# Reading a minibinder's interface with formate dehydrogenase F4B

The target is the F4B subunit of a Celeribacter formate dehydrogenase, or possibly one domain of it. Its site is a largely nonpolar surface of helices and adjoining loops.

Target sequence: MSQEEDLEAAFHAAHSTGLPYLSPMGPMILAATHLGVARDSRSFARIFDLAHALVIRECTSLEQELGLIETERKDVRTSRVFYRLTDAGDALFEAKDD

Starting minibinder, 84 residues: SLMREILREAEREAERLVEEERRAGRLTEKVVLHIVLKVGAKYPEQYERELQERGEPLTFEQGLAFGREVVRMARRILRRVRAQ

Predicted structure:
């Protein structure tokens, strides 16, 4: 079965528990990370003119609820989160017919 | 579809901005990626708003599809830039 079916099942399970579903910000975090444009929460927040706290919250959801990123390091003083895509996250961007 | 129309508009805007930087002699691949992501970022919120006006939620699958299409747009534009 496809990875999208597995991700859809995980989304429905999270939704059933009352957790918010992935906002449009999430896919852009994944895209920016995949393209190497921003790989930490502060850089992403600056590029997209967003509140840093909102970005951190979205990163937490991407990691803990969806398993699409993993935190490599966190700067405790600034709350800046440095992250990379997991294998599941990278798979979302693999071109089928490039 | 609504997503295709929005992405088509985004790509036209991204191409215009890339050409502007190219003519000014400031174009790099990093600049292309920044342009595509900034242009792409303003359209997911528009897409969600238009779906909500129709009484439709933004689904998980649609959100991921949008992100994949932004990456594909960046790759297309980079290929054109490299060919010039």
């Amino acid at each position: 079965m496809s990875q999208e079916e597995d991700l859809e099942a995980a989304f429905h399970a999270a939704h059933s528990t009352g957790l918010p579903y992935l906002s449009p910000m999430g896919p852009m975090i994944l895209a920016a990370t995949h393209l190497g444009v921003a790989r930490d929460s502060r850089s992403f927040a600056r590029i997209f003119d967003l509140a840093h706290a909102l970005v951190i919250r979205e990163c937490t959801s991407l990691e803990q609820e969806l398993g699409l990123i993993e935190t490599e390091r966190k700067d405790v003083r600034t709350s800046r989160v440095f992250y990379r895509l997991t294998d599941a996250g990278d798979a979302l961007f693999e071109a089928k017919d490039d | 579809s609504l997503m295709r129309e929005i992405l088509r508009e985004a790509e036209r805007e991204a191409e215009r901005l890339v050409e502007e930087e190219r003519r000014a002699g400031r174009l790099t691949e990093k600049v292309v990626l920044h342009i595509v992501l900034k242009v792409g970022a303003k359209y997911p919120e528009q897409y969600e708003r238009e779906l909500q006006e129709r009484g439709e939620p933004l689904t998980f699958e649609q959100g991921l599809a949008f992100g994949r299409e932004v990456v594909r747009m960046a790759r297309r534009i980079l290929r054109r830039v490299r060919a010039q």

Every structure here is predicted, and every verdict on binding is inferred from those predictions rather than measured. Each mutant is made from the running best, initially the starting design, and compared with it.

## The two contact helices

Binder helix 2 lies against target Leu35, Val37 and Phe48, while helix 3 stretches from target Leu22 to His34 and Phe93. What does L33W+R75N, one mutation in each, do?

Result: The mutant is less likely to bind, by the model, and has no reliable pose. Binder Leu33 normally touches target Leu35 and Val37, and binder Arg75 hydrogen-bonds to target His34 and the Phe93 backbone. Tryptophan may crowd its neighbors, or asparagine may fall short.

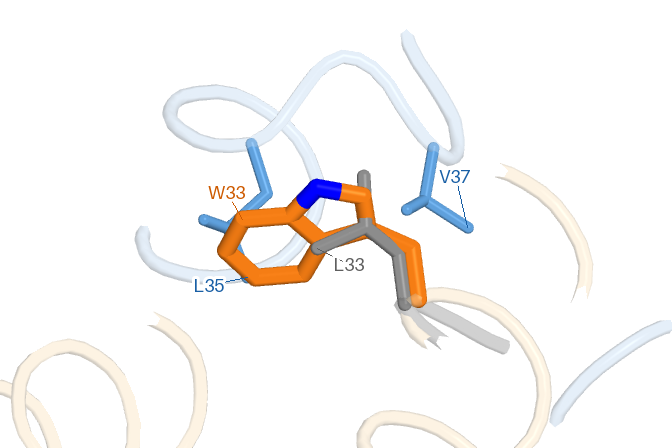
L33W overlaid on the earlier pose near target Leu35 and Val37, with the old side chain gray, the new one orange and target residues blue. In every panel, a dashed line is a polar contact in that particular model; the text goes by what most predictions agree on, which may be fewer bonds.

How about F60D+E61H, at the start of helix 3?

Result: The model finds binding less likely and cannot place the binder confidently. Binder Phe60 rests on target Phe11, Leu22 and Leu66, whereas binder Glu61 has no steady partner. A charge in that greasy patch is therefore the likelier problem.

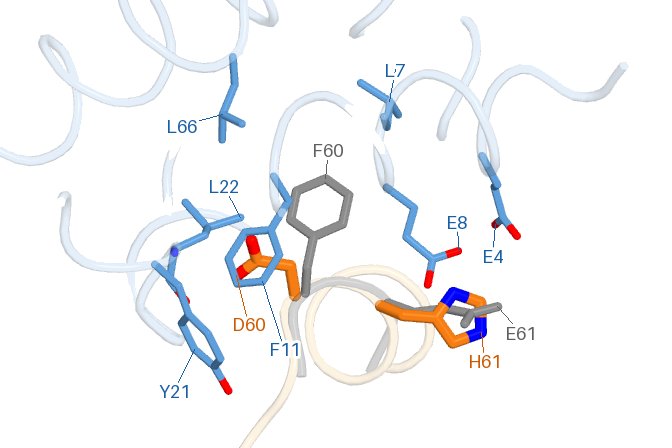
F60D+E61H on the earlier pose, near target Phe11, Leu22 and Leu66.

What follows from L37M+L58V+A74S?

Result: Predicted binding becomes less likely, and the pose is uncertain. Binder Leu37 nestles among target Ala31, Ala32, Leu35, Val37 and Phe48; binder Leu58 and Ala74 touch target Pro24 and Leu35, respectively. Flexible methionine, shorter valine or polar serine could each loosen this packing.

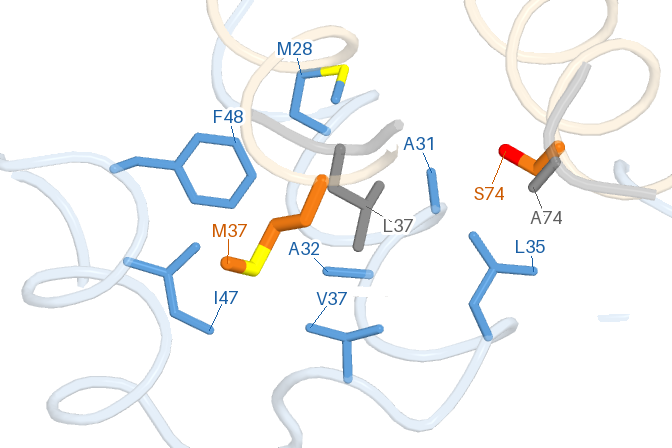
L37M+A74S on the earlier pose, near target Ala31, Leu35 and Phe48.

And P44L+F60W?

Result: This mutant is far more likely to bind, by the model, and becomes the running best. In helix 2, binder Pro44 only grazes target Pro24, but leucine meets both Pro24 and Pro27 and may also steady the helix. Binder Trp60 keeps target Leu22 and Leu66 while trading Phe11 for Leu19. Neither mutation can be credited alone.

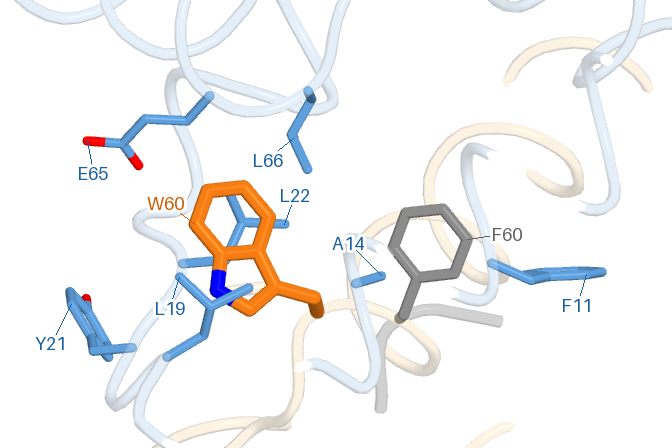
F60W among target Phe11, Leu19, Leu22 and Leu66.

## The connecting loop and the central packing

Where does L58N+G67L+V70I leave the design?

Result: It is far less likely to bind, by the model. Binder Asn58, in the loop, touches target Tyr21, and binder Leu67 reaches target Pro27, Ala31 and Phe93, which glycine only skims. However, binder position 70 loses target Met28, and binder Val71 loses target Ala31 and His34. Added bulk may wedge helix 3 away.

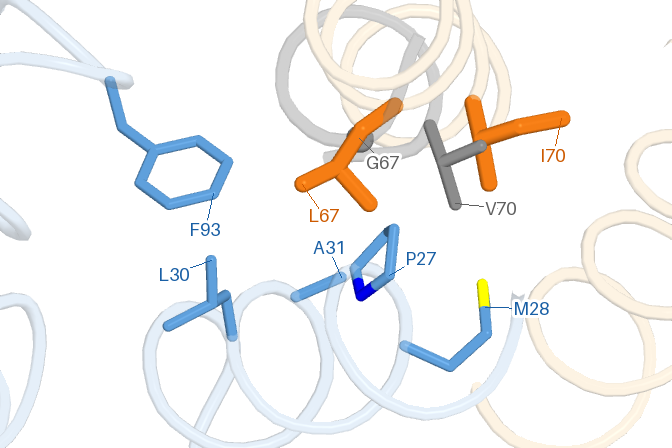
G67L+V70I beside target Pro27, Met28, Ala31 and Phe93.

What about L37W+L58F+R75I?

Result: The predicted chance of binding falls steeply, with no dependable pose. Tryptophan may overfill the hollow around binder Leu37. But the mutant also enlarges the loosely engaged binder Leu58 and gives up Arg75's hydrogen bond to target His34, so the cause is unresolved.

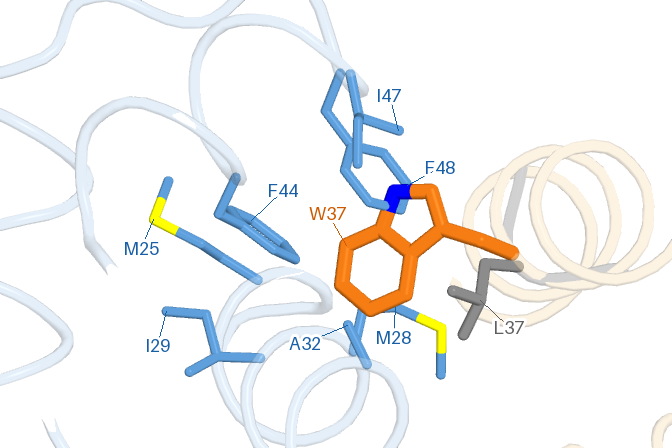
L37W on the earlier pose, among target Met28, Ala32 and Phe48.

What does W60V do by itself?

Result: The model rates it more likely to bind, and it becomes the running best. Binder Val60 retains target Leu22 and Leu66 but gives up Leu19. A compact nonpolar side chain seems sufficient, although the contacts do not explain the gain.

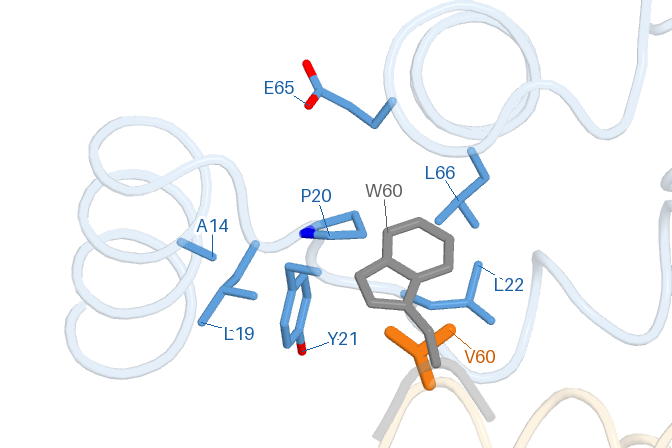
W60V beside target Leu19, Leu22 and Leu66.

And L37P, within helix 2?

Result: Binding is far less likely, by the model, and no pose is convincing. Proline lacks leucine's reach toward target Ala31, Leu35 and Phe48, and cannot donate a helical backbone hydrogen bond. Both packing and helix shape may suffer.

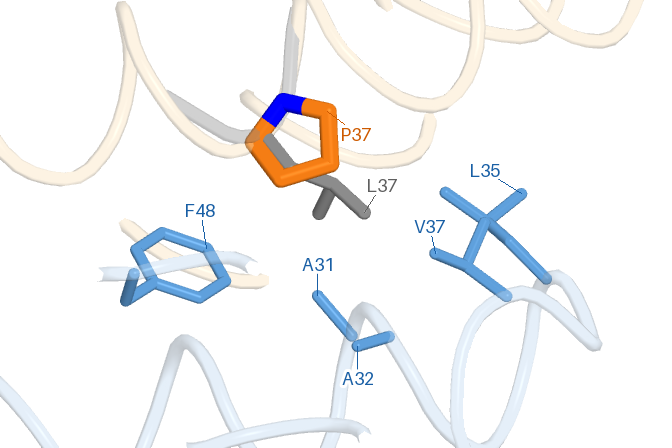
L37P on the earlier pose, near target Ala31, Leu35 and Phe48.

## Helix 3 and the target's C-terminal end

How does E48D+R68W+R72P fare?

Result: It is much less likely to bind, by the model, which settles on no clear pose. Binder Glu48 normally touches target Pro24, and binder Arg68 hydrogen-bonds to the target's Leu92 backbone. Binder Arg72 hardly meets the target, but proline there could distort helix 3. Any of these mutations might contribute.

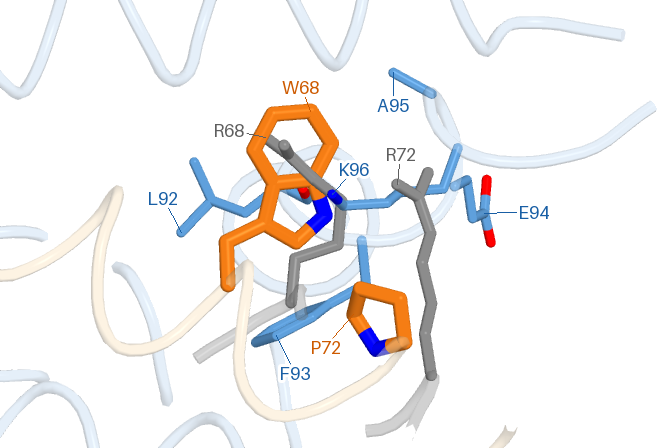
R68W+R72P near target Leu92, Phe93, Glu94 and Lys96.

What happens with R68L alone?

Result: The modelled likelihood of binding drops sharply. Binder Leu68 touches target Phe93 but cannot make the hydrogen bond to target Leu92. Backbone carbonyls near a helix end often lack partners, which may explain why arginine's long, positive donor suits this spot.

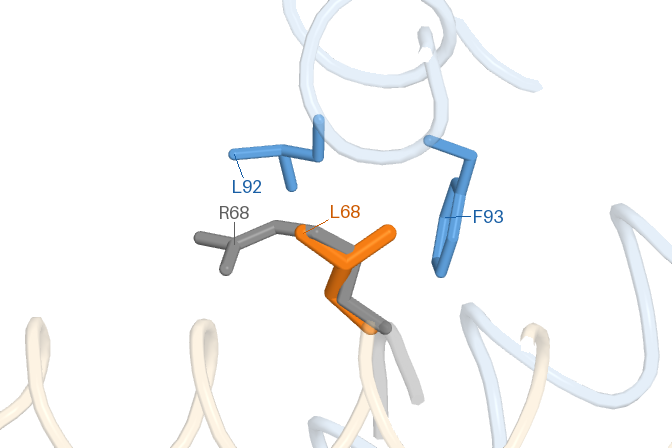
R68L beside target Leu92 and Phe93.

## The face of helix 2

What comes of L33K+H34I+A41L?

Result: This mutant is more likely to bind, by the model, and all three mutations enter the running best. Binder Lys33 still touches target Val37 and now hydrogen-bonds to the Leu35 backbone. Binder position 34 shifts from target Ile47 to Val37, and binder Leu41 adds target Pro24 to alanine's contacts with Met28 and Phe48. Fuller packing and the new bond may both help.

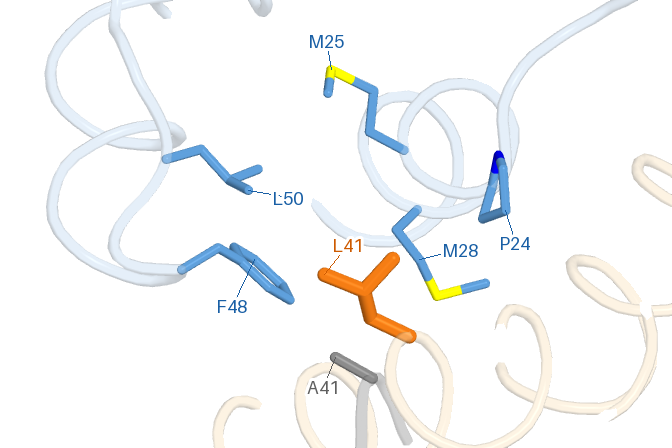
A41L among target Pro24, Met28 and Phe48.

How does the model judge L37E+L41F?

Result: It finds the mutant far less likely to bind, and the placement is uncertain. Glutamate would bury a charge in binder Leu37's nonpolar surroundings. Phenylalanine might also crowd target Pro24, Met28 and Phe48, where binder Leu41 fits.

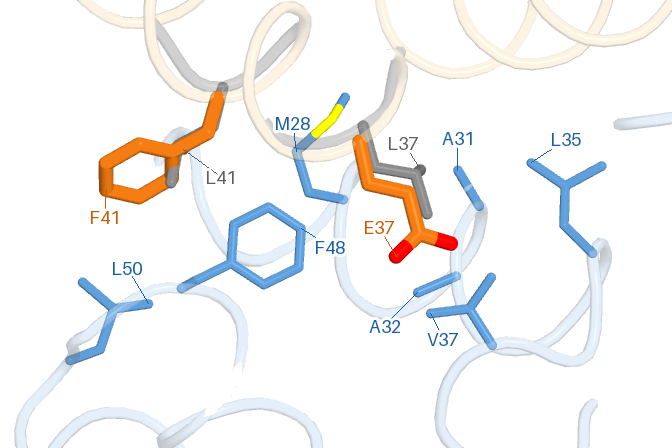
L37E+L41F on the earlier pose, near target Met28, Leu35 and Phe48.

What about L41M+P57M?

Result: Predicted binding is about as likely as before, so the running best stands. Binder Met41 keeps leucine's partners and adds target Met25 and Phe44. In the loop, binder Met57 reaches target Tyr21, where proline has no steady contact. Extra contacts need not improve a design.

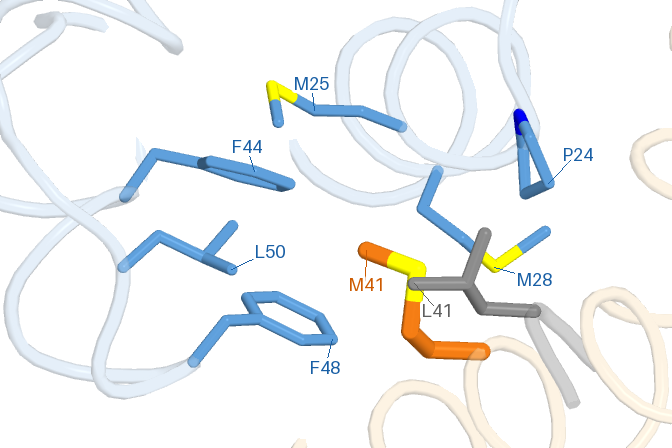
L41M among target Pro24, Met25, Met28, Phe44 and Phe48.

And K33S+L37M+L41D?

Result: By the model, binding is far less likely, with no trustworthy pose. Aspartate would put a charge against target Met28 and Phe48, serine may not reach the target's Leu35 backbone, and binder Leu37 is replaced again. These effects cannot be separated.

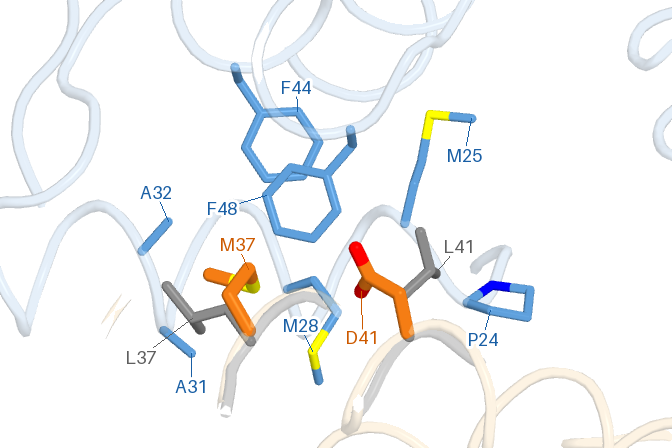
L37M+L41D on the earlier pose, near target Met28, Ala32 and Phe48.

## The edges of the site

What does K33M+V71W bring?

Result: The predicted chance of binding hardly moves, and neither mutation is kept. Binder Met33 replaces the hydrogen bond to target Leu35 with nonpolar contact. Binder Trp71 loses target Ala31, reaches Glu94 and hydrogen-bonds to target His34, while binder Arg75 loses its hydrogen bonds. Gains and losses may cancel.

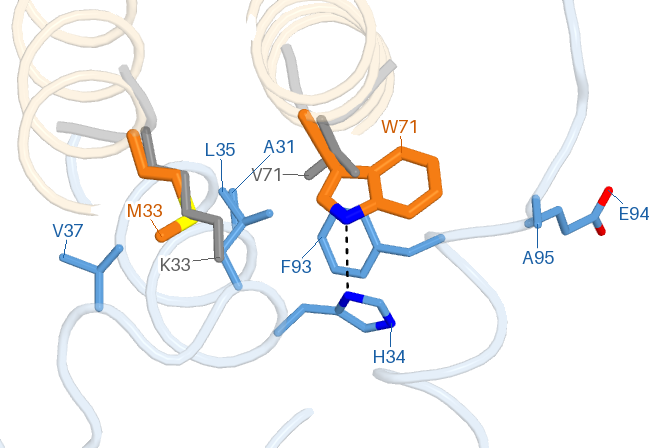
K33M+V71W near target His34, Leu35, Val37 and Phe93.

How about T59I+R75T?

Result: The mutant is about equally likely to bind, by the model, and is not carried forward. Binder loop position 59 has no steady partner in either form. Binder Thr75 gives up arginine's bonds to target His34 and Phe93, apparently at little cost.

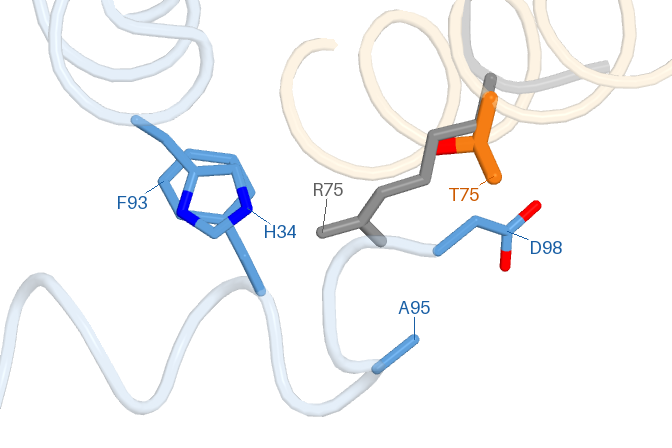
R75T near target His34 and Phe93.

What does the charge reversal R75E do?

Result: The model sees essentially no change in the likelihood of binding, and the running best stays. Binder Glu75 merely brushes target His34, so arginine's hydrogen bonds look dispensable. This casts suspicion on the tryptophan in L33W+R75N, although asparagine is never tested alone.

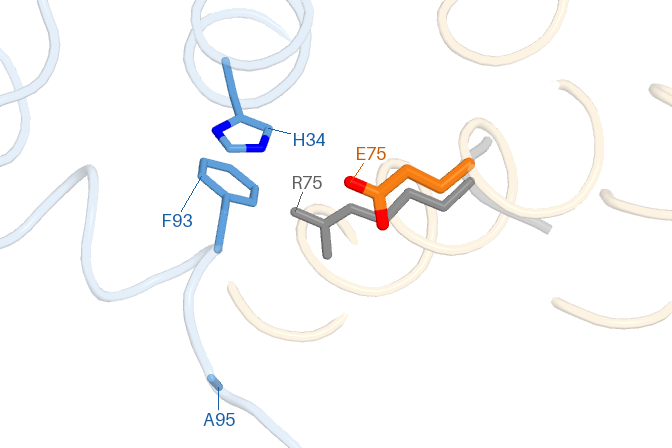
R75E near target His34, Phe93 and Ala95.

## The whole interface

The overall best carries L33K+H34I+A41L+P44L+F60V. By the model, it is far more likely to bind than the starting design, and its interface is confidently predicted.

Its sequence: SLMREILREAEREAERLVEEERRAGRLTEKVVKIIVLKVGLKYLEQYERELQERGEPLTVEQGLAFGREVVRMARRILRRVRAQ

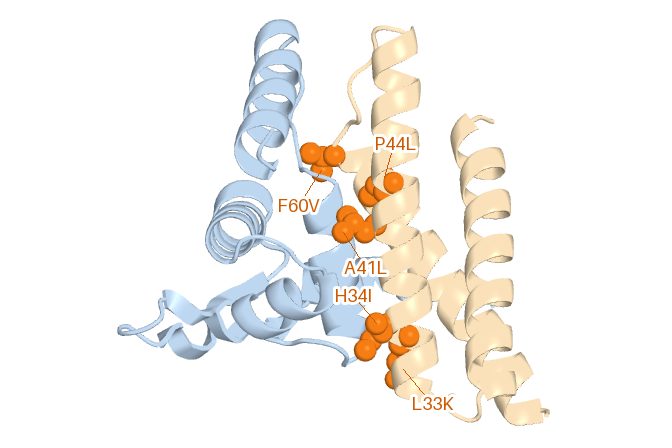
The whole complex, with the target pale blue, the binder pale orange and side chains that differ from the start as orange spheres.

What does this target want? The predictions favor an aliphatic face on binder helix 2: Leu37 between target Ala31, Leu35 and Phe48, leucine or methionine at 41 against target Met28, and Leu44 over target Pro24 and Pro27. Binder Lys33 and Ile34 cover target Val37, though their benefit, like that of Leu41 and Leu44, is seen only in combination.

On helix 3, they favor compact, nonpolar Val60 against target Leu22 and Leu66, and Arg68 donating a hydrogen bond to the target's Leu92 backbone. Binder position 75 is permissive, and position 71 appears to accept valine or tryptophan.

The predictions argue directly against proline at binder position 37 and leucine at 68. Less certainly, because the mutations come in groups, they discourage other replacements of Leu37, negative charge at 37, 41 or 60, and large side chains such as tryptophan at 33 or leucine at 67.